# Side-chain edits in a minibinder against a Leptospira receiver domain

A methionine flanked by leucines lay at the heart of the site, on a helix of the target, a response regulator receiver domain protein from Leptospira. Charged residues and loops bordered this hydrophobic patch, which a helical minibinder of 72 residues faced. All structures and binding outcomes described here were computed rather than measured.

Target sequence: MKNQMRILLVEDELLTAMLIERELKKAGFIIFEHVTTGEKALTSADRNPPDLVLMDIMLAGGLDGIETASRLRSRVDVPIIFITGYTDLSIRARAEKISPLAYLVKPIEMNNLKAIIASCSS

Starting design: STQEERDAATKRIMERNVGELTDDEVIYLYKKVVDDRDEMMRNPKTRRKFIILAKVVEKKYKKVMRRLGKLN

Co-folded model of the target and the binder:
């Protein structure tokens, strides 16, 4: 059951996304779907509700990851882990208002990410 | 630092990471590059890094496919 967690990855940097997917697979976690924009994340979540969202804050498109997370939370109570290459305190303060499960700065410490995801298992 | 210096740094990181990929991972990444190209090129925020990535991945992909006997 816990190895069937439906993880949605929202990341517009394709190489970064692939490296995350590779490392999570080694730990027995599957990225069910990877999308590159906030708009696609909302569409994916409506069609296939995730158990966990890995969300890049600085997304291409019309929605940043914080706004995307806010819209997801208005629809479902889903854990969100923010991932960012950006450390601006005002951005972090906005992200913290979403009550994320975690806020991780790139380059991601994969053992930490794996541990956080594992803590979401029943 | 200039944009050229930032692009060069980005390219070096991408070359290292792509160079560490298995053949199957390179093939998979190339497919993603092809499939997402129109989207990435439409947005100026993603376009610059995508162009660099696409060149790095395509170069590696060609080497992989020649070794596998699938590119003439």
């Amino acid at each position: 059951m816990k190895n069937q967690m439906r993880i949605l990855l929202v990341e517009d940097e394709l190489l970064t996304a692939m490296l995350i997917e590779r490392e999570l697979k080694k730990a027995g976690f599957i990225i069910f779907e990877h999308v590159t924009t906030g708009e696609k994340a909302l569409t994916s979540a409506d069609r296939n509700p995730p158990d966990l969202v890995l969300m890049d804050i600085m997304l291409a498109g019309g929605l940043d990851g914080i706004e995307t997370a806010s819209r997801l939370r208005s629809r479902v109570d889903v854990p969100i882990i923010f991932i960012t290459g950006y450390t601006d305190l005002s951005i972090r303060a906005r992200a913290e208002k979403i009550s994320p499960l975690a806020y991780l700065v790139k380059p991601i410490e994969m053992n930490n990410l794996k541990a956080i995801i594992a803590s979401c298992s029943s | 630092s200039t944009q050229e210096e930032r692009d060069a740094a980005t390219k070096r990181i991408m070359e290292r990471n792509v160079g560490e990929l298995t053949d199957d991972e390179v093939i998979y990444l190339y497919k993603k590059v092809v499939d997402d190209r129109d989207e990435m090129m439409r947005n100026p925020k993603t376009r610059r890094k995508f162009i660099i990535l696409a060149k790095v991945v395509e170069k590696k992909y060609k080497k992989v496919m020649r070794r596998l006997g699938k590119l003439n």

Each mutant was made from the working design, meaning the best binder up to that point, and was compared with it.

## 1. Asparagine 43 to tyrosine

With asparagine 43 changed to tyrosine, the binder was predicted to bind far better. Asn43, in a binder loop, had rested against target Ala60. The tyrosine reached both Ala60 and Gly61, and binder Lys45 also gained contact with Ala60. A broad ring probably suited this target loop, whose small residues leave the backbone accessible. The edit was carried forward.

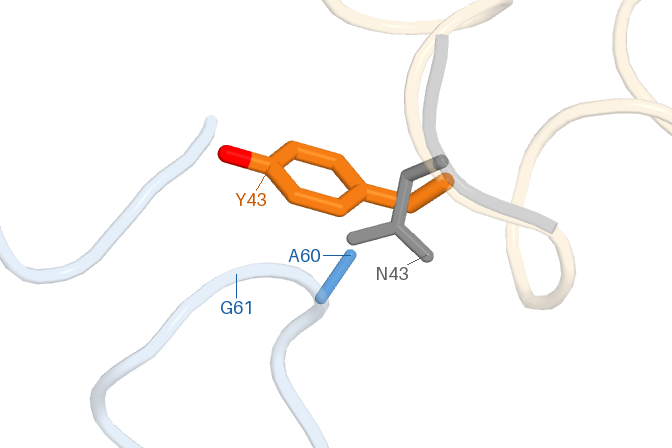
Asparagine 43 to tyrosine beside target Ala60 and Gly61, with the old side chain gray, the new one orange and target residues blue. In every panel, a dashed line is a polar contact in that particular model; the text counts only contacts that most of the models share.

## 2. Lysine 45 to aspartate and threonine 46 to arginine

When lysine 45 to aspartate and threonine 46 to arginine were modeled together, the complex was strongly destabilized. Lys45, on the binder's third helix, had formed a salt bridge with target Asp12 and a hydrogen bond to the backbone of target Met58. Asp45 made no lasting contact. Arg46 took over both interactions, but this apparently did not compensate. Neither edit was kept.

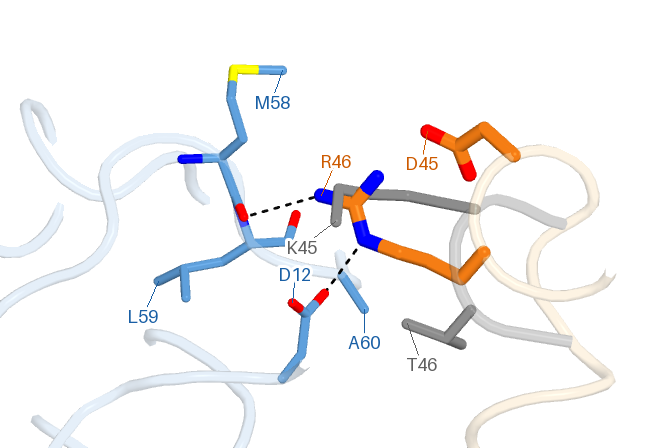
Lysine 45 to aspartate and threonine 46 to arginine, with target Asp12, Met58, Leu59 and Ala60.

## 3. Glutamate 39 to leucine

When glutamate 39 to leucine was introduced, the predicted complex was much weaker. From the binder's second helix, Glu39 had hydrogen-bonded to target Thr36 and paired with target Lys40. Leucine, which can do neither, retained only the contact with target Thr37. This polar edge seemed to call for a polar partner, and glutamate stayed.

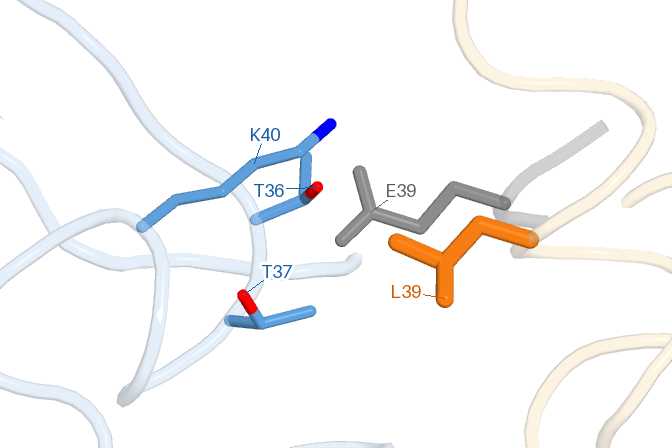
Glutamate 39 to leucine, with target Thr36, Thr37 and Lys40.

## 4. Methionine 40 to arginine and threonine 46 to aspartate

Following the edits of methionine 40 to arginine and threonine 46 to aspartate, the modeled complex was far less stable. On the second helix, Arg40 traded methionine's contacts with target Leu14 and Thr36 for others, including a hydrogen bond to the target's Asp12 backbone. Asp46 left Asp12, perhaps through charge repulsion, and bonded to the backbone of target Gly61. The two effects could not be separated, and both edits were dropped.

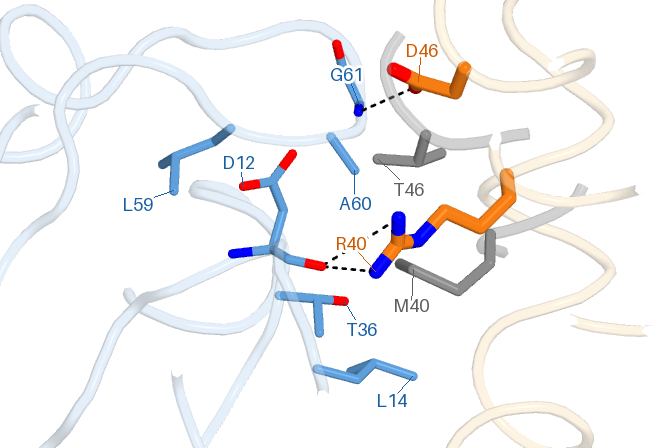
Methionine 40 to arginine and threonine 46 to aspartate, with target Asp12, Leu14, Thr36, Ala60 and Gly61.

## 5. Leucine 29 to phenylalanine and phenylalanine 50 to lysine

The mutant combining leucine 29 to phenylalanine with phenylalanine 50 to lysine was predicted to bind much more loosely. Binder Leu29 and Phe50 had both lain against target Leu14, with Leu29 also touching target Met18. The mutant could not be placed reliably, so its contacts were unknown. Crowding, or a charge beside the hydrophobic patch, may have been responsible. The pair was discarded.

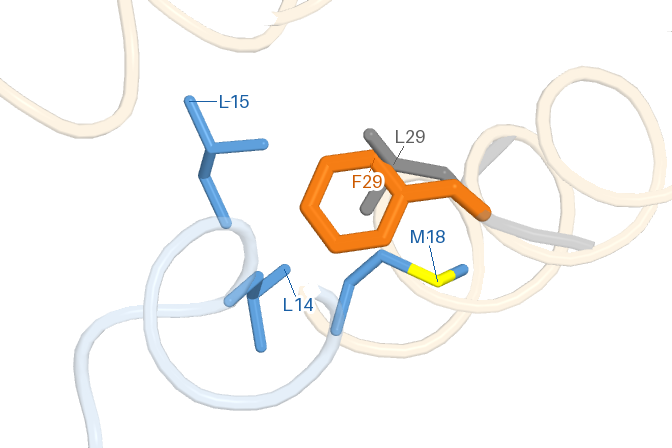
Leucine 29 to phenylalanine, overlaid on the earlier design's pose, with target Leu14, Leu15 and Met18.

## 6. Leucine 21 to phenylalanine

Relative to the working design, leucine 21 to phenylalanine seemed to favor complex formation in the model. Leu21, in a binder loop, had only grazed target Met18, Leu19 and Arg22. Phenylalanine settled against these and target Leu15, although binder Val18 and Leu29 lost contacts nearby. The larger ring probably filled space that leucine had left open. This edit was retained.

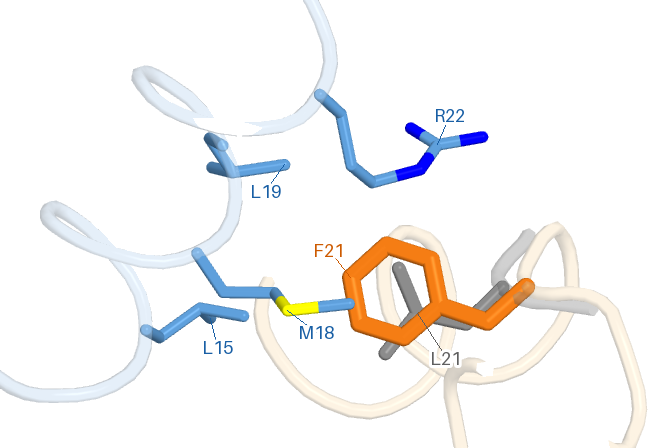
Leucine 21 to phenylalanine, with target Leu15, Met18, Leu19 and Arg22.

## 7. Methionine 40 to tyrosine and lysine 49 to glycine

With methionine 40 changed to tyrosine and lysine 49 to glycine, the binder was expected to bind about equally well. Tyr40 touched target Leu14 and Thr36, just as methionine had. Gly49, on the third helix, gave up lysine's salt bridge with target Glu13. Either that bridge mattered little or other changes offset its loss. The working design was unchanged.

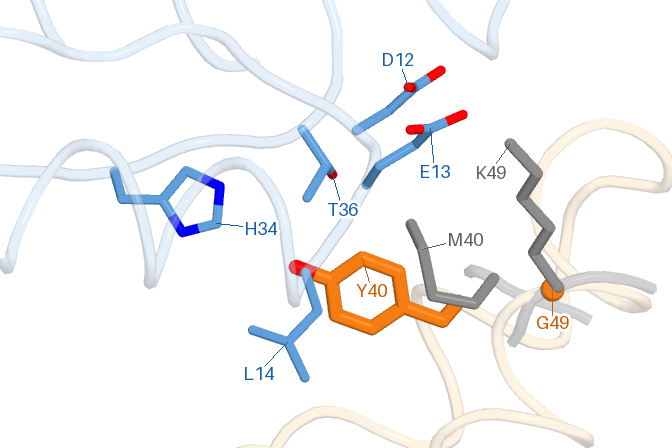
Methionine 40 to tyrosine and lysine 49 to glycine, with target Glu13, Leu14 and Thr36.

## 8. Methionine 40 to glutamine and lysine 49 to glycine

When methionine 40 to glutamine was modeled with lysine 49 to glycine, the complex was stabilized. Gln40 stayed against target Leu14 and added a hydrogen bond to the target's Asp12 backbone, while the Glu13 bridge again disappeared. Elsewhere, binder Lys32 paired with target Glu21, and binder Asp36 replaced Glu39 in bonding to target Thr36.

Only position 40 distinguished this mutant from the previous one, so glutamine outperformed tyrosine alongside Gly49. Its neutral amide may have suited the boundary between hydrophobic and polar surface, though the backbone bond had not rescued the earlier Arg40 mutant. Both edits were carried forward.

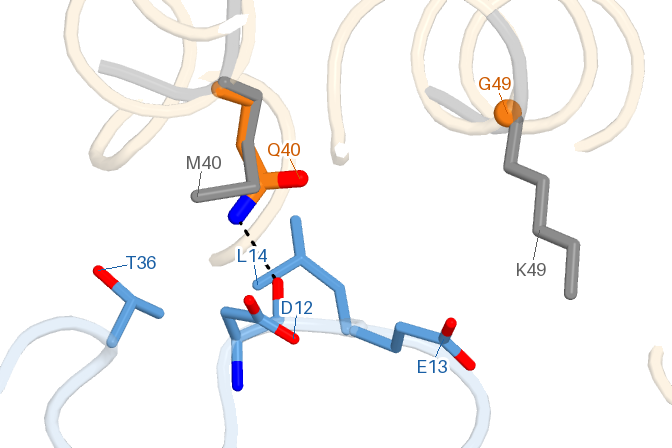
Methionine 40 to glutamine and lysine 49 to glycine, with target Asp12, Glu13, Leu14 and Thr36.

## 9. Tyrosine 43 to asparagine

When tyrosine 43 to asparagine was introduced, the computed complex was weaker. The restored asparagine merely brushed target Ala60, whereas the ring had covered Ala60 and Gly61. This agreed with the first mutant and suggested that covering the loop still mattered in the new background. Tyrosine remained.

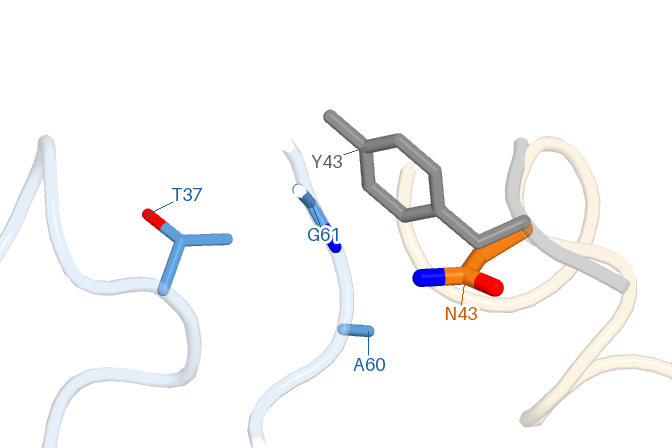
Tyrosine 43 to asparagine, with target Thr37, Ala60 and Gly61.

## 10. Threonine 46 to tyrosine

Following the edit of threonine 46 to tyrosine, the predicted complex was far less stable. Threonine had simply leaned on target Asp12, and tyrosine added hydrogen bonds to that residue and the target's Ala60 backbone. However, binder Lys45 lost its bonds to target Asp12 and Met58. The bulky ring probably displaced a more valuable neighbor, and it was rejected.

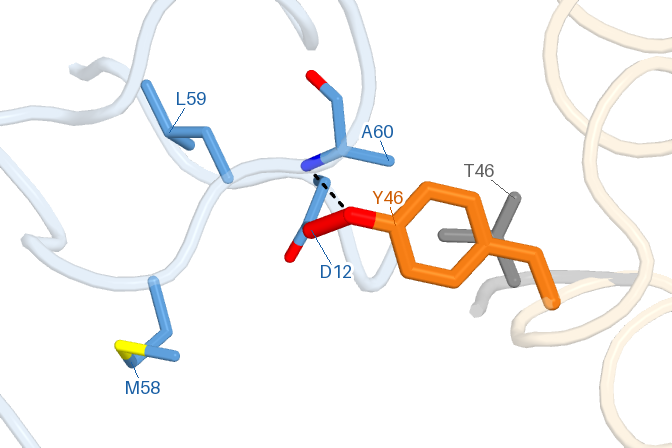
Threonine 46 to tyrosine, with target Asp12, Met58, Leu59 and Ala60.

## 11. Phenylalanine 21 to tyrosine

The phenylalanine 21 to tyrosine mutant was predicted to bind more loosely than the working design. The ring still met target Leu15, Met18 and Arg22, but both it and binder Asn17 lost touch with target Leu19. The added hydroxyl may have fitted poorly on this largely nonpolar surface. Phenylalanine was kept.

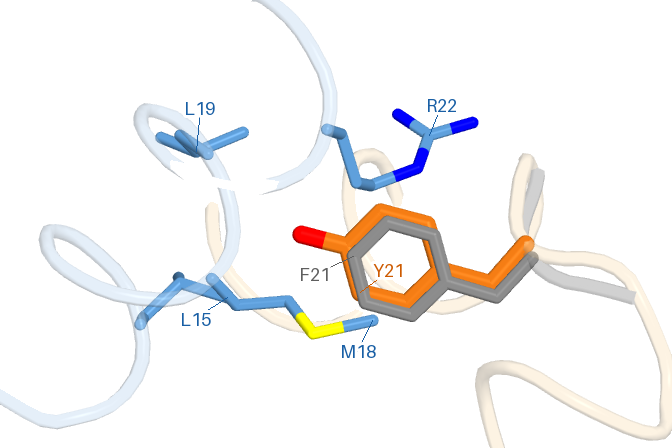
Phenylalanine 21 to tyrosine, with target Leu15, Met18, Leu19 and Arg22.

## 12. Phenylalanine 21 to isoleucine

Relative to the working design, phenylalanine 21 to isoleucine appeared to disfavor complex formation strongly in the model. Isoleucine reached only target Leu19. The binder also shifted, and its Tyr28 and Lys32 lost their bonds to target Glu21. A shorter, branched side chain apparently could not span the patch, and the edit was set aside.

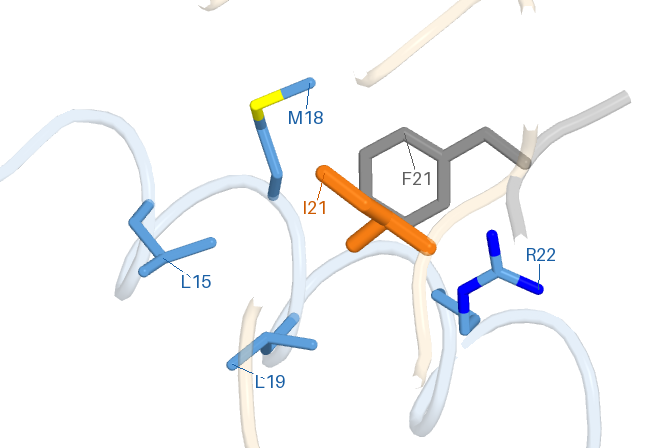
Phenylalanine 21 to isoleucine, with target Leu15, Met18, Leu19 and Arg22.

## 13. Glutamate 39 to aspartate

With glutamate 39 changed to aspartate, the binder was predicted to bind about as well as before. By this stage Glu39 touched only target Thr37, and aspartate exchanged that contact for a salt bridge with target Lys40. Either acid seemed acceptable, unlike leucine in the earlier background. Glutamate was left in place.

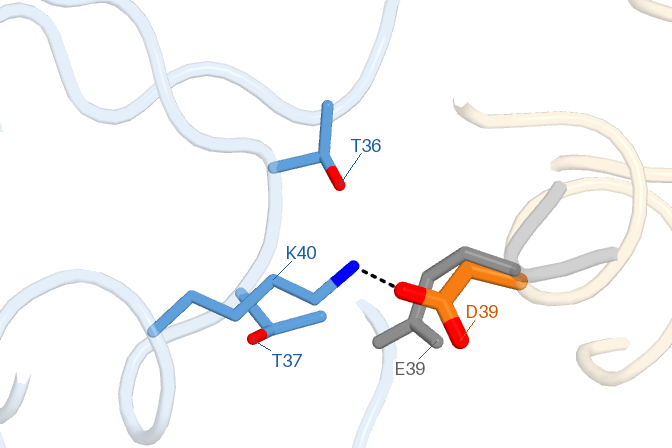
Glutamate 39 to aspartate, with target Thr36, Thr37 and Lys40.

## 14. Threonine 46 to arginine

When threonine 46 to arginine was modeled alone, the complex was destabilized. Arginine kept threonine's contact with target Asp12 and formed salt bridges with Asp12 and Glu13. Yet binder Lys45 again lost its bonds to target Asp12 and Met58. As with tyrosine, a large residue here appeared to compete with the lysine. The edit was not adopted.

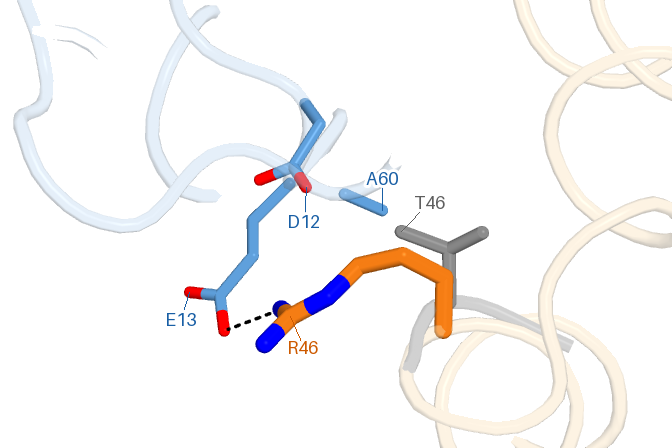
Threonine 46 to arginine, with target Asp12, Glu13 and Ala60.

## 15. Methionine 14 to tyrosine

When methionine 14 to tyrosine was introduced, predicted binding was essentially no different. Both side chains lay against target Leu15 from the binder's first helix. The ring found no additional partner, which probably explained its lack of advantage. Methionine stayed.

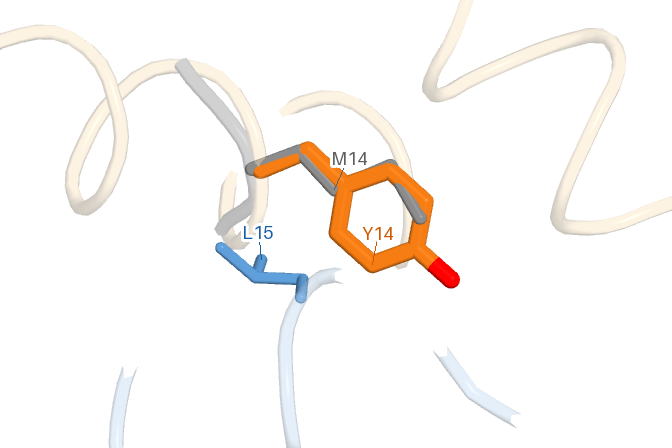
Methionine 14 to tyrosine, with target Leu15.

## 16. Glutamate 25 to tryptophan

Following the edit of glutamate 25 to tryptophan, the computed complex was much less stable. Glu25, on the binder's second helix, had rested against target Met18 and formed a salt bridge with target Arg22. No dependable arrangement emerged for the mutant, so lost charge and excess bulk remained only plausible explanations. The edit was discarded.

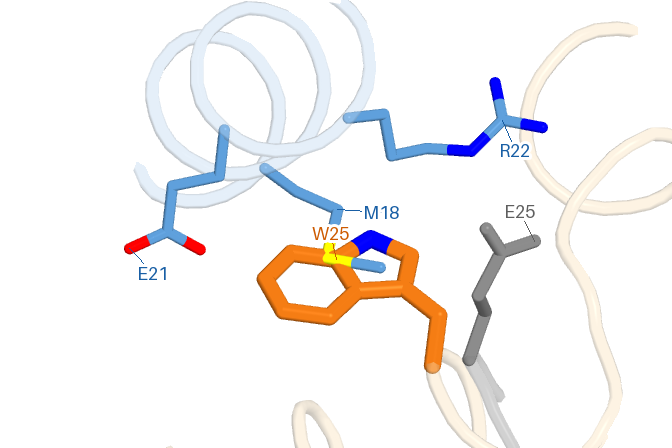
Glutamate 25 to tryptophan, overlaid on the earlier design's pose, with target Met18, Glu21 and Arg22.

## 17. Phenylalanine 21 to valine

The phenylalanine 21 to valine mutant was expected to bind far more loosely. Valine retained target Met18 and Arg22 but lost Leu15 and Leu19, and a new backbone hydrogen bond from binder Glu20 to target Arg22 did not compensate. Like leucine and isoleucine, valine seemed too small to cover the patch, and it was not kept.

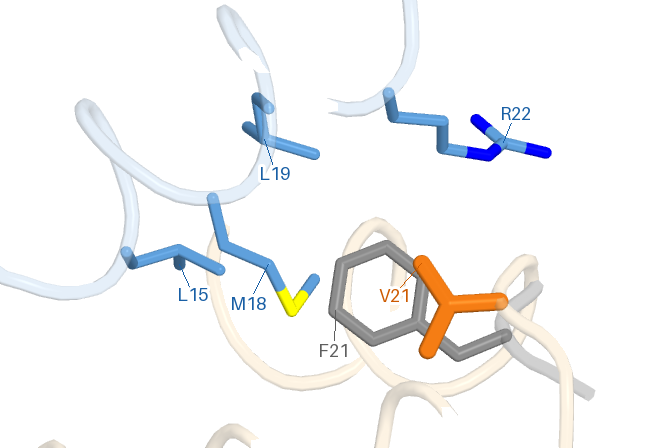
Phenylalanine 21 to valine, with target Leu15, Met18, Leu19 and Arg22.

## The best design and the target's preferences

The best design was mutant 8, which was predicted to bind far better than the start. It carried leucine 21 to phenylalanine, methionine 40 to glutamine, asparagine 43 to tyrosine and lysine 49 to glycine, and its interface was modeled with confidence.

Final design: STQEERDAATKRIMERNVGEFTDDEVIYLYKKVVDDRDEQMRYPKTRRGFIILAKVVEKKYKKVMRRLGKLN

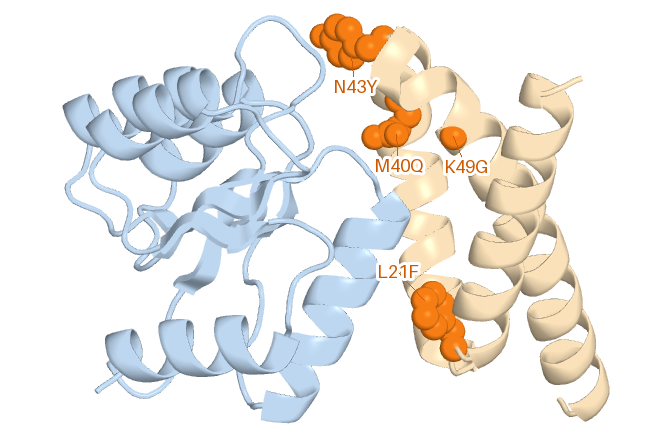
The final complex, with the target pale blue, the binder pale orange and side chains that differ from the start as orange spheres.

The predictions favored aromatic rings in the binder's loops: Phe21 across target Leu15, Met18, Leu19 and Arg22, and Tyr43 over target Ala60 and Gly61. Binder Leu29 and Phe50 supplied hydrophobic contact with target Met18 and Leu14, although they were only edited together.

Around this core, the models favored polar partners: binder Glu25 against target Arg22, an acid at binder position 39, and binder Gln40 and Lys45 near target Asp12. Gln40 was assessed only with Gly49, and Lys45 was never edited alone. Binder position 14 tolerated tyrosine, and the salt bridge from position 49 appeared dispensable.

The predictions argued against aliphatic or hydroxyl-bearing residues at binder position 21, against leucine at 39 or tryptophan at 25, and against bulky replacements for the compact Thr46, whose new bonds came at the expense of Lys45.